# Fitting a minibinder to a nuclear transport factor 2 family protein

Our starting design was a minibinder of 69 residues in three helices, and it had no dependable predicted position on its target, a nuclear transport factor 2 family protein from Paenibacillus. Every structure and binding change here was computed by a prediction model, not measured.

The target: MEIQLSGMCGNSPKNKLAEDLAVALITGDTKTLTHLLTDDAAVELVGGERSPLSAVLEGSASVPELTALTVEHAISHGKIAAVSGNWVTRGGIRYAFSDHYTFATTKGTEVATARCYRIKLP

The starting binder: SELEEEMREFERLLEEKLKKAKTPQQIINFFLKWYYRYGGRLFAGSGLTKEELAKAYVELWEKVQAAQQ

The two are predicted to dock like this:
């Protein structure tokens, strides 16, 4: 699997955290998820389910294998972050994503909510 | 060792969580966070499954809640 990051997170720990969370959610990196999400975190796939932390951690093993993941943008302001990009599954199915996170505090060390738009591309 | 230090930290935070949690799901989420952080190794000596451990911590929480009434 090839991962290409935004290159836009240099001096922003919050942008870097948001980018890392997007990668961890998409790739099923359970250990990273335990460090970046609060105990009471909720992850919503827009148009799908809203999952508590337990369901997110349990579901990480069923994430499809990817051949490529690209993060195009990772930005933050105050308690809000947004990350966008795309991925390609082993079977050649392509997705664009736009994830929107709310940090638990203004320090931006953990995320409490994620709203994730996932769009299958032609 | 790192696991011994992490188990002590888990136990310290668990004492706070048992007093503050308002739902069994909050206990389950707390336990699963620590379980997956080390691939289950933190609890390997218990002889219990992940599910049995989660149930045991919820039962402990219920006892702590009853004692705080």
């Amino acid at each position: 699997m090839e991962i290409q990051l935004s290159g836009m997170c240099g001096n922003s720990p919050k942008n870097k955290l948001a980018e890392d969370l997007a990668v961890a959610l998409i790739t099923g990196d359970t250990k990273t998820l335990t460090h970046l999400l609060t105990d009471d975190a909720a992850v919503e796939l827009v148009g799908g389910e809203r999952s508590p932390l337990s369901a997110v951690l349990e579901g990480s093993a069923s994430v499809p294998e990817l051949t490529a993941l690209t993060v195009e943008h990772a930005i933050s302001h105050g308690k809000i972050a947004a990350v966008s990009g795309n991925w390609v599954t082993r079977g050649g199915i392509r997705y664009a994503f736009s994830d929107h996170y709310t940090f638990a505090t203004t320090k931006g060390t953990e995320v409490a909510t994620a709203r994730c738009y996932r769009i299958k591309l032609p | 060792s790192e696991l011994e230090e992490e188990m002590r930290e888990f136990e310290r935070l668990l004492e706070e969580k048992l007093k503050k949690a308002k739902t069994p799901q909050q206990i389950i989420n707390f336990f699963l966070k620590w379980y997956y952080r080390y691939g289950g190794r933190l609890f390997a000596g218990s002889g219990l499954t992940k599910e049995e451990l989660a149930k045991a911590y919820v039962e402990l929480w219920e006892k702590v809640q009853a004692a705080q009434q």

A script made each mutant from the best design so far, which I'll call the baseline. Residues belong to the binder unless I assign them to the target.

## Along helix 2

We began with N29M, in helix 2. Without a reliable pose, Asn29 had no partners we could name. Probably, by the prediction, N29M left the binder holding the target less tightly. The mutant was not reliably placed either, so contacts could not explain the loss, and Asn29 stayed.

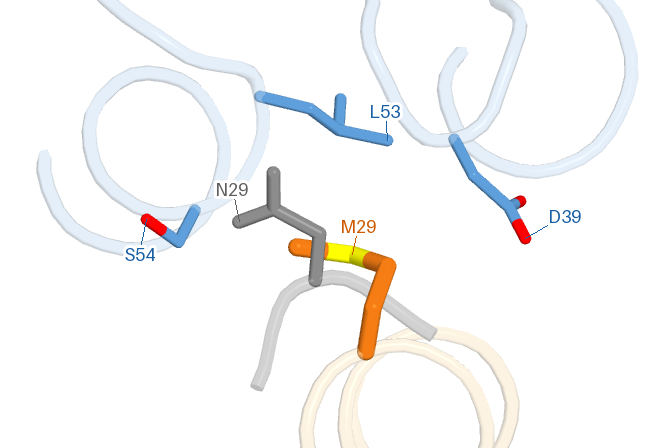
N29M near target Asp39, Leu53 and Ser54, with the old side chain gray, the new one orange and target residues blue. The close-ups each come from a single predicted structure, whose polar contacts are dashed; the text follows the consensus of the predictions, so the two can differ.

R37L exchanged a long, positive side chain for a hydrophobic one. The partners of Arg37 were likewise unknown. Owing to R37L, the predicted complex weakened. Its pose remained too uncertain to suggest why, and the starting design remained the baseline.

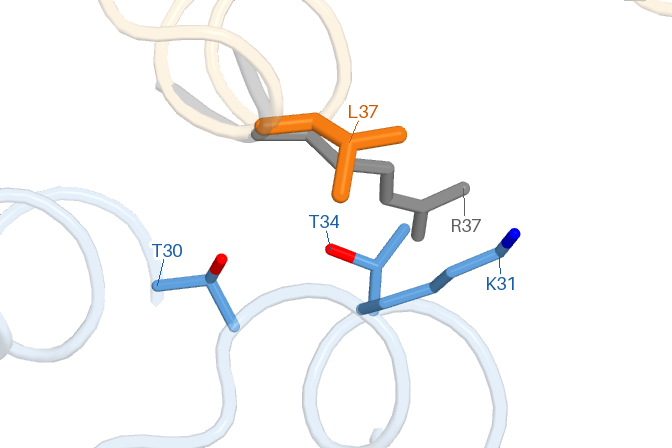
R37L near target Thr30, Lys31 and Thr34, with the old binder laid onto the new pose.

## Helix 3 and the face of helix 2

L60E put a negative charge on helix 3, where Leu60 had no assignable contacts. This mutant came in as a predicted improvement on the baseline, and replaced it. The binder now had a defined pose, yet Glu60 made no lasting contact with the target. The effect may have been indirect, perhaps through removing a competing hydrophobic patch.

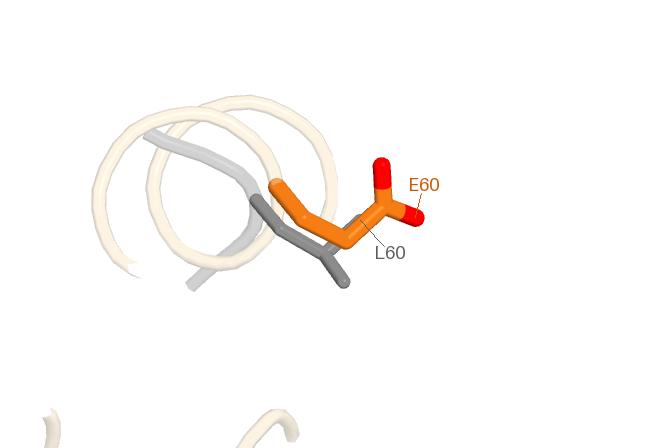
L60E, with no target residue close enough to draw.

Next came R37T. In the new pose, Arg37 hydrogen-bonded to the backbone of target Thr34 and rested against target His35. The call for R37T was that predicted binding went down. The pose became uncertain again, and the substitution was dropped. Threonine was probably too short to reach those partners, and its branched side chain tends to suit helices poorly.

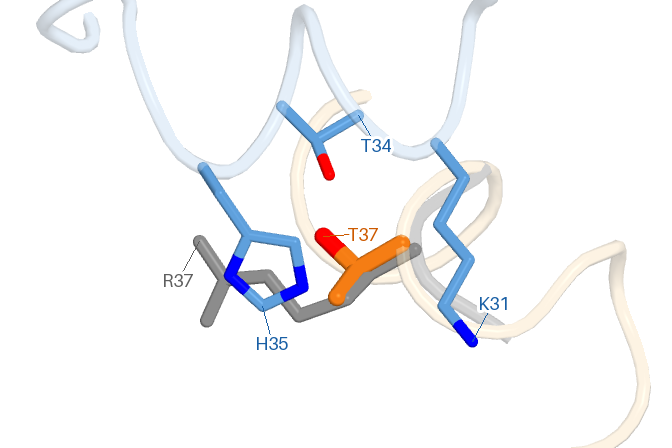
R37T laid onto the earlier pose, near target Lys31, Thr34 and His35.

L32A trimmed a helix 2 leucine that lay against target Ser54. Against the target, the L32A form was predicted to perform far better than the baseline, and it was carried forward. Ala32 still touched that serine, while Gln25 gained packing against target Pro52, and Arg37 against target Thr34. Lys33 gave up a hydrogen bond to the backbone of target Leu37, and Tyr36 its packing against target Glu58. My inference is that the smaller side chain let the whole helix settle more comfortably.

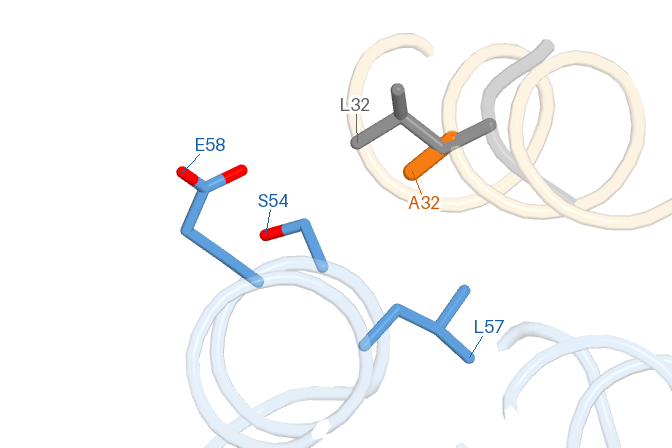
L32A beside target Ser54, Leu57 and Glu58.

## Helix 1 and the loop after helix 2

K20R swapped one positive residue for another in helix 1, where Lys20 had no consistent target contact. In the model, K20R probably left the binder holding on about as tightly. Arg20 found no regular partner either, which would explain the indifference, and lysine was kept.

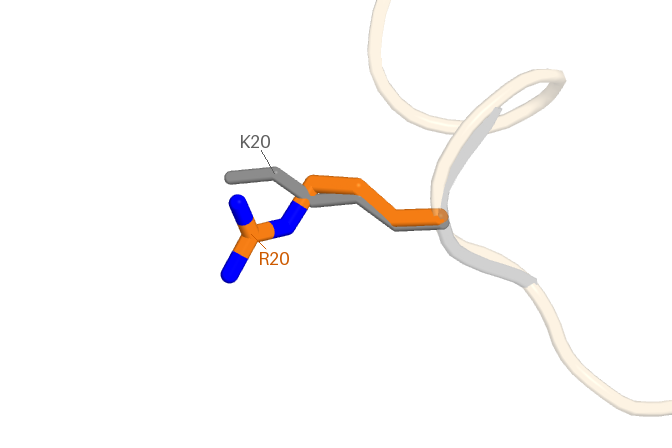
K20R, with no target residue within drawing distance.

A44E added a charge at Ala44, a loop residue with no steady hold on the target. With A44E, the predicted complex stayed much as before. Glu44 also remained unengaged, presumably facing solvent, and the baseline did not change.

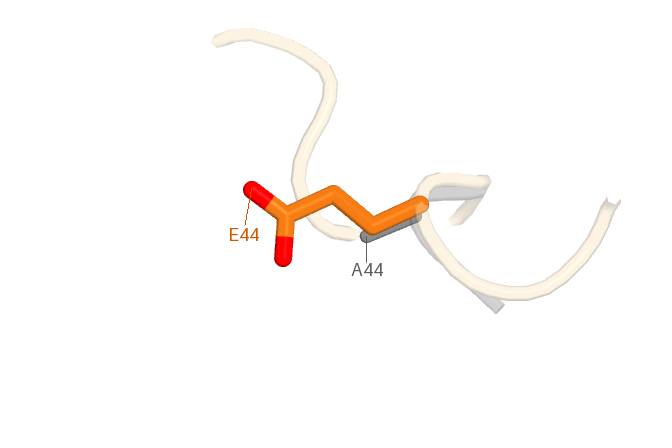
A44E, with no target residue near enough to show.

## The middle of helix 2

K33Y and Y36W arrived together. Lys33 had formed a salt bridge with target Asp39 and leaned on target Thr34. Tyr36 had nestled against target Thr30 and Leu57 and hydrogen-bonded to target Glu58. The pair registered as a large predicted regression from the baseline and was discarded. No trustworthy pose remained. Tyrosine lacks lysine's charge, and tryptophan is bulkier than tyrosine and has no hydroxyl, so either substitution could have been responsible.

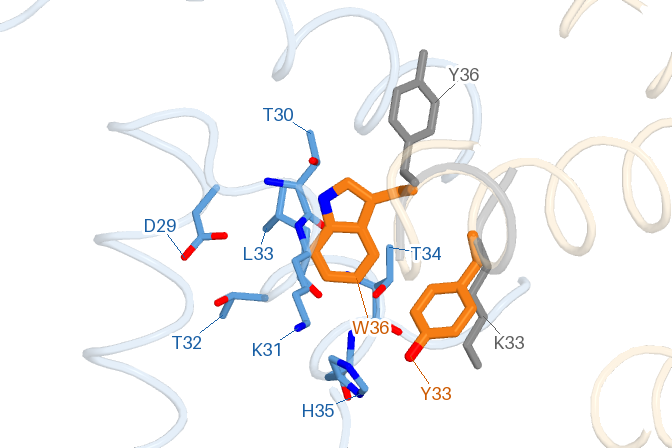
K33Y and Y36W laid onto the earlier pose, beside the target stretch from Asp29 to His35.

Another mutant combined A32T and R37K. Ala32 had sat against target Ser54, while Arg37 hydrogen-bonded to the backbone and side chain of target Thr34 and packed against it and target His35. Here the call was that predicted binding fell sharply, so neither was kept. Thr32 touched target Ser54 and Leu57, but Lys37 only grazed target Lys31, Thr34 and His35. Lys33 picked up target Leu53 and the target's Leu37 backbone, and Tyr36 packed against target Glu58 again. Added bulk may have partly undone the seating gained with alanine, or lysine may have failed to replace arginine's hydrogen bonds; the pair could not tell us which.

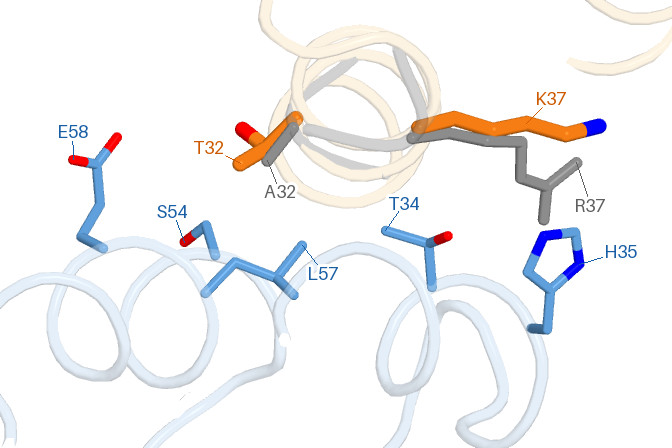
A32T and R37K with target Thr34, His35, Ser54, Leu57 and Glu58.

R37E reversed the charge of the arginine that held target Thr34 and His35. Against the target, this form performed far worse than the baseline in the prediction, and Arg37 stayed. Glu37 still hydrogen-bonded to the threonine, but lost the backbone bond and the packing. Lys33 acquired contacts with target Leu53 and the target's Thr34 backbone, and Tyr36 traded its hydrogen bond with target Glu58 for packing. A carboxylate cannot donate to a backbone carbonyl, so arginine's combination of reach and hydrogen-bond donors probably mattered.

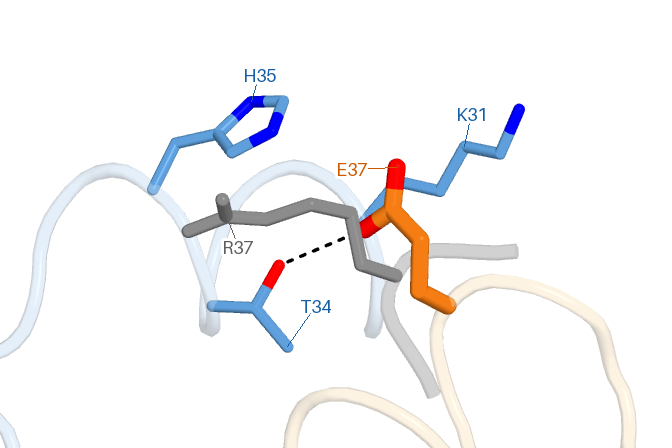
R37E beside target Lys31, Thr34 and His35.

## Around target Asp39 and Asp40, and the binder's periphery

F30P replaced a helix 2 phenylalanine that only brushed target Asp39. Probably, according to the model, F30P left the binder attached less tightly, and it was set aside. Pro30 brushed the same residue, but Asn29 lost its hydrogen bond to target Ser54 and packed against target Asp39. Lys33 again picked up target Leu37 and Leu53. Proline lacks the backbone hydrogen that a helix relies on, so it likely distorted this turn.

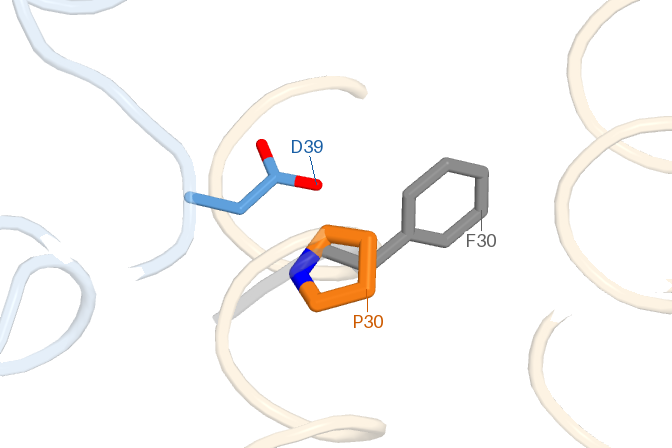
F30P next to target Asp39.

G45A and Q68M changed the loop and the end of helix 3, where neither Gly45 nor Gln68 regularly met the target. With both in place, the modelled complex held about as before. The new side chains were equally uninvolved, which probably explained the result, and neither was retained.

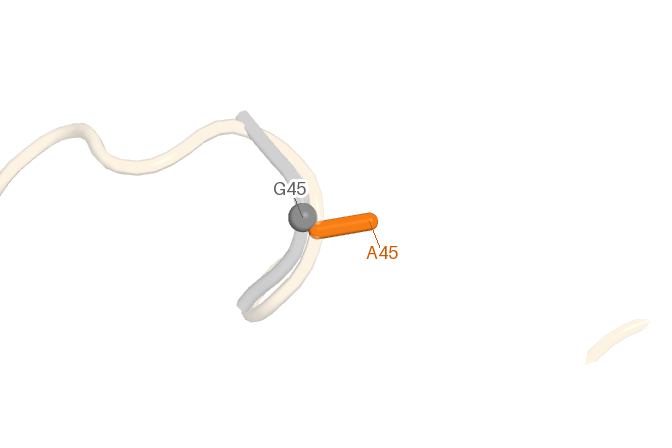
G45A, with no target residue close enough to appear.

K33E reversed the charge of Lys33, which bridged to target Asp39 and lay against target Thr34. This one entered as a large predicted step back from the baseline, and was rejected. The binder could no longer be placed with confidence. Turning a salt bridge into repulsion between acids was the likely cause.

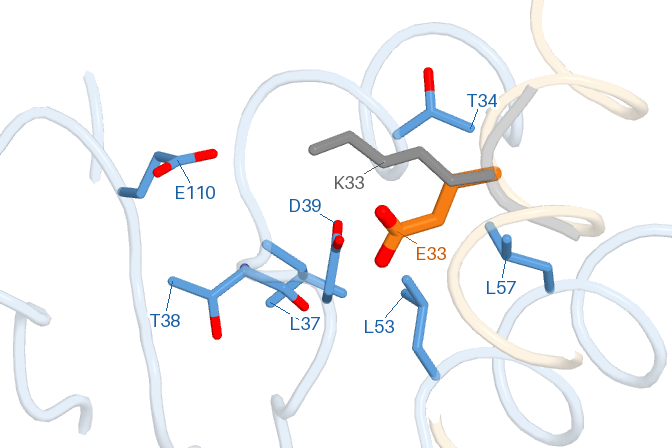
K33E laid onto the earlier pose, among target residues including Thr34, Leu37, Asp39, Leu53 and Glu110.

Q26Y put an aromatic ring early in helix 2, where Gln26 lightly touched target Asp40. The call for Q26Y was that predicted binding dropped steeply, so glutamine stayed. Tyr26 made the same faint contact. Farther along, Lys33 gained target Leu37 and Leu53, and Tyr36 exchanged its hydrogen bond to target Glu58 for packing. That suggested a shifted helix, although the local contacts did not explain why.

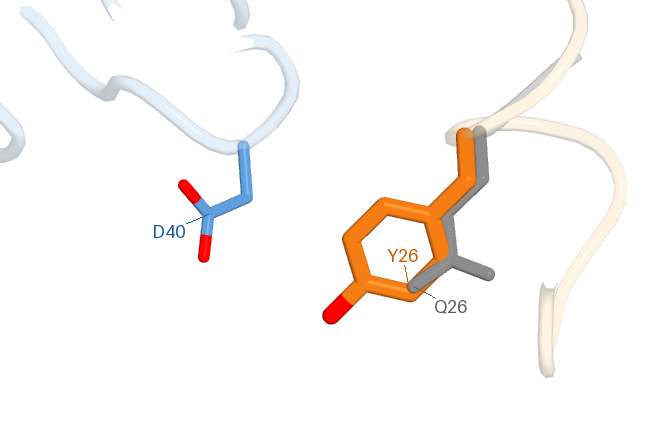
Q26Y next to target Asp40.

## Helix 2 and its flanks

I28K came together with a repeat of A44E. Ile28, in helix 2, had skimmed target Ser54, and Ala44 had no regular partner. Against the target, the double mutant was predicted to perform better than the baseline, and both substitutions were adopted. Lys28 still only skimmed the serine, Glu44 stayed unengaged, and Lys33 lost its packing against target Thr34. Since A44E alone had been neutral, I28K was the likelier contributor, though it was never tried alone. A positive charge might suit this acidic site, but no new contact accounted for the gain.

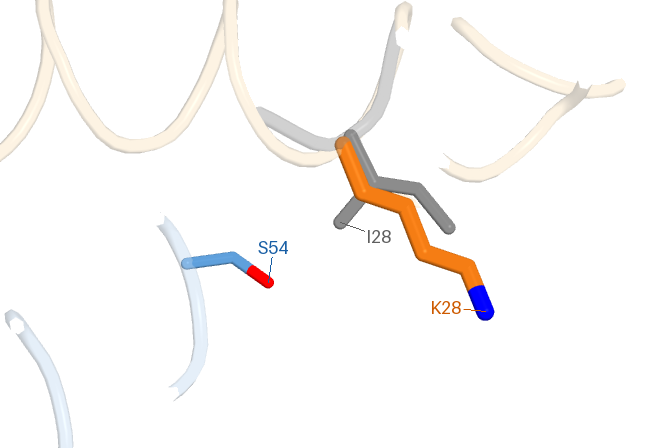
I28K beside target Ser54.

K28Y and R37M then removed positive charges from Lys28, at the edge of target Ser54, and Arg37, which gripped target Thr34 and His35. Owing to this pair, the predicted complex weakened greatly, and the baseline stood. No reliable pose survived. Methionine cannot supply arginine's hydrogen bonds, which fitted the earlier losses at position 37, but Tyr28 may have shared the blame.

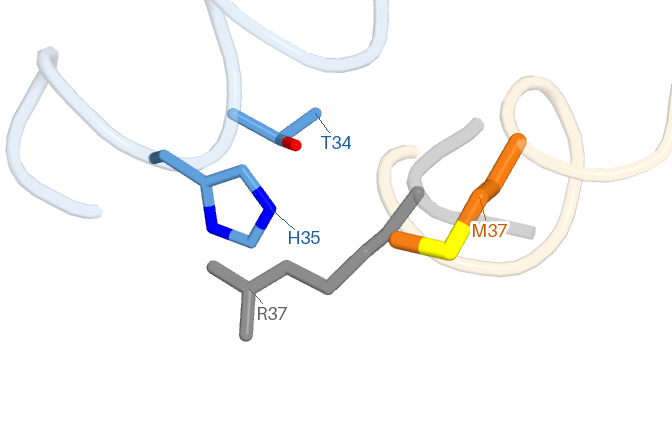
R37M beside target Thr34 and His35.

F30H placed a smaller, polar ring where Phe30 grazed target Asp39. Probably, by the prediction, F30H left the binder holding the target more tightly, and it became the baseline. His30 made only the same glancing contact, so the contacts offered no explanation. Histidine may have suited the acidic surroundings better than phenylalanine while, unlike proline, preserving the helix.

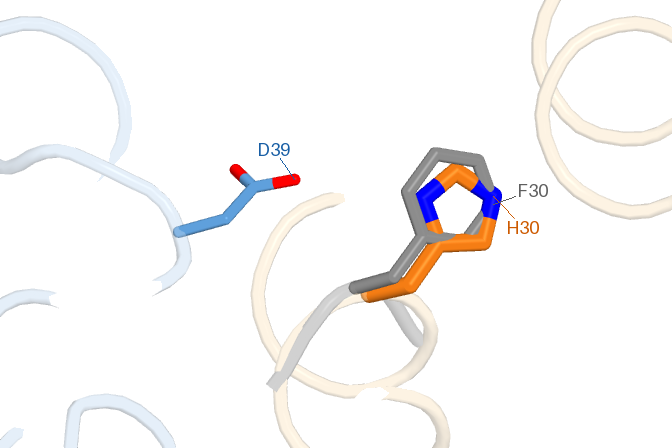
F30H next to target Asp39.

## The interface as a whole

The best design carried I28K, F30H, L32A, A44E and L60E. It was predicted to bind far better than the start, through a confidently modelled interface.

Its sequence: SELEEEMREFERLLEEKLKKAKTPQQIKNHFAKWYYRYGGRLFEGSGLTKEELAKAYVEEWEKVQAAQQ

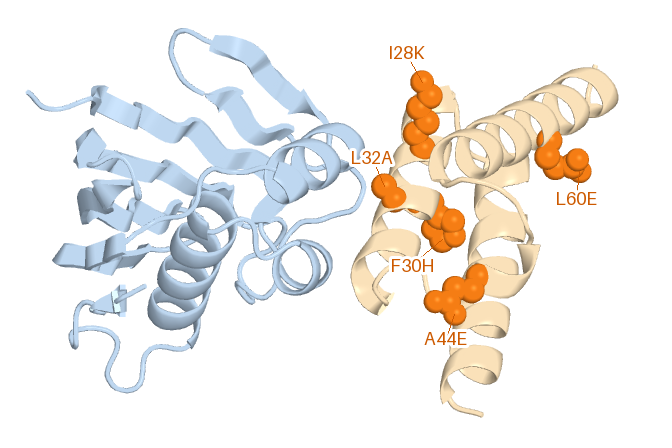
The final complex, with the target pale blue, the binder pale orange and side chains that differ from the start as orange spheres.

So what did this target want? The predictions favored helix 2 as the main binding surface, with polar amides at its beginning. Gln25 packed against target Pro52 and hydrogen-bonded to target Ser54, while Asn29 bonded to the backbones of target Asp39 and Ser54 and rested on target Leu53. Farther along, Tyr36 lay against target Thr30, Leu57 and Glu58 and hydrogen-bonded to that glutamate. Lysines answered the target's acids: Lys17 and Lys33 bridged to target Asp39, and Lys50 to target Glu58. The case for positions 17, 25, 36 and 50 rested mainly on modelled contacts, since none was changed alone.

The clearest predicted preferences were a small alanine at 32, a positive lysine at 33, and arginine at 37 to hold target Thr34 and His35. Histidine at 30, glutamate at 60 and probably lysine at 28 helped without firm contacts of their own. The predictions favored avoiding bulk at 32, acid at 33, tyrosine at 26, methionine at 29, proline at 30, and every replacement tried for Arg37.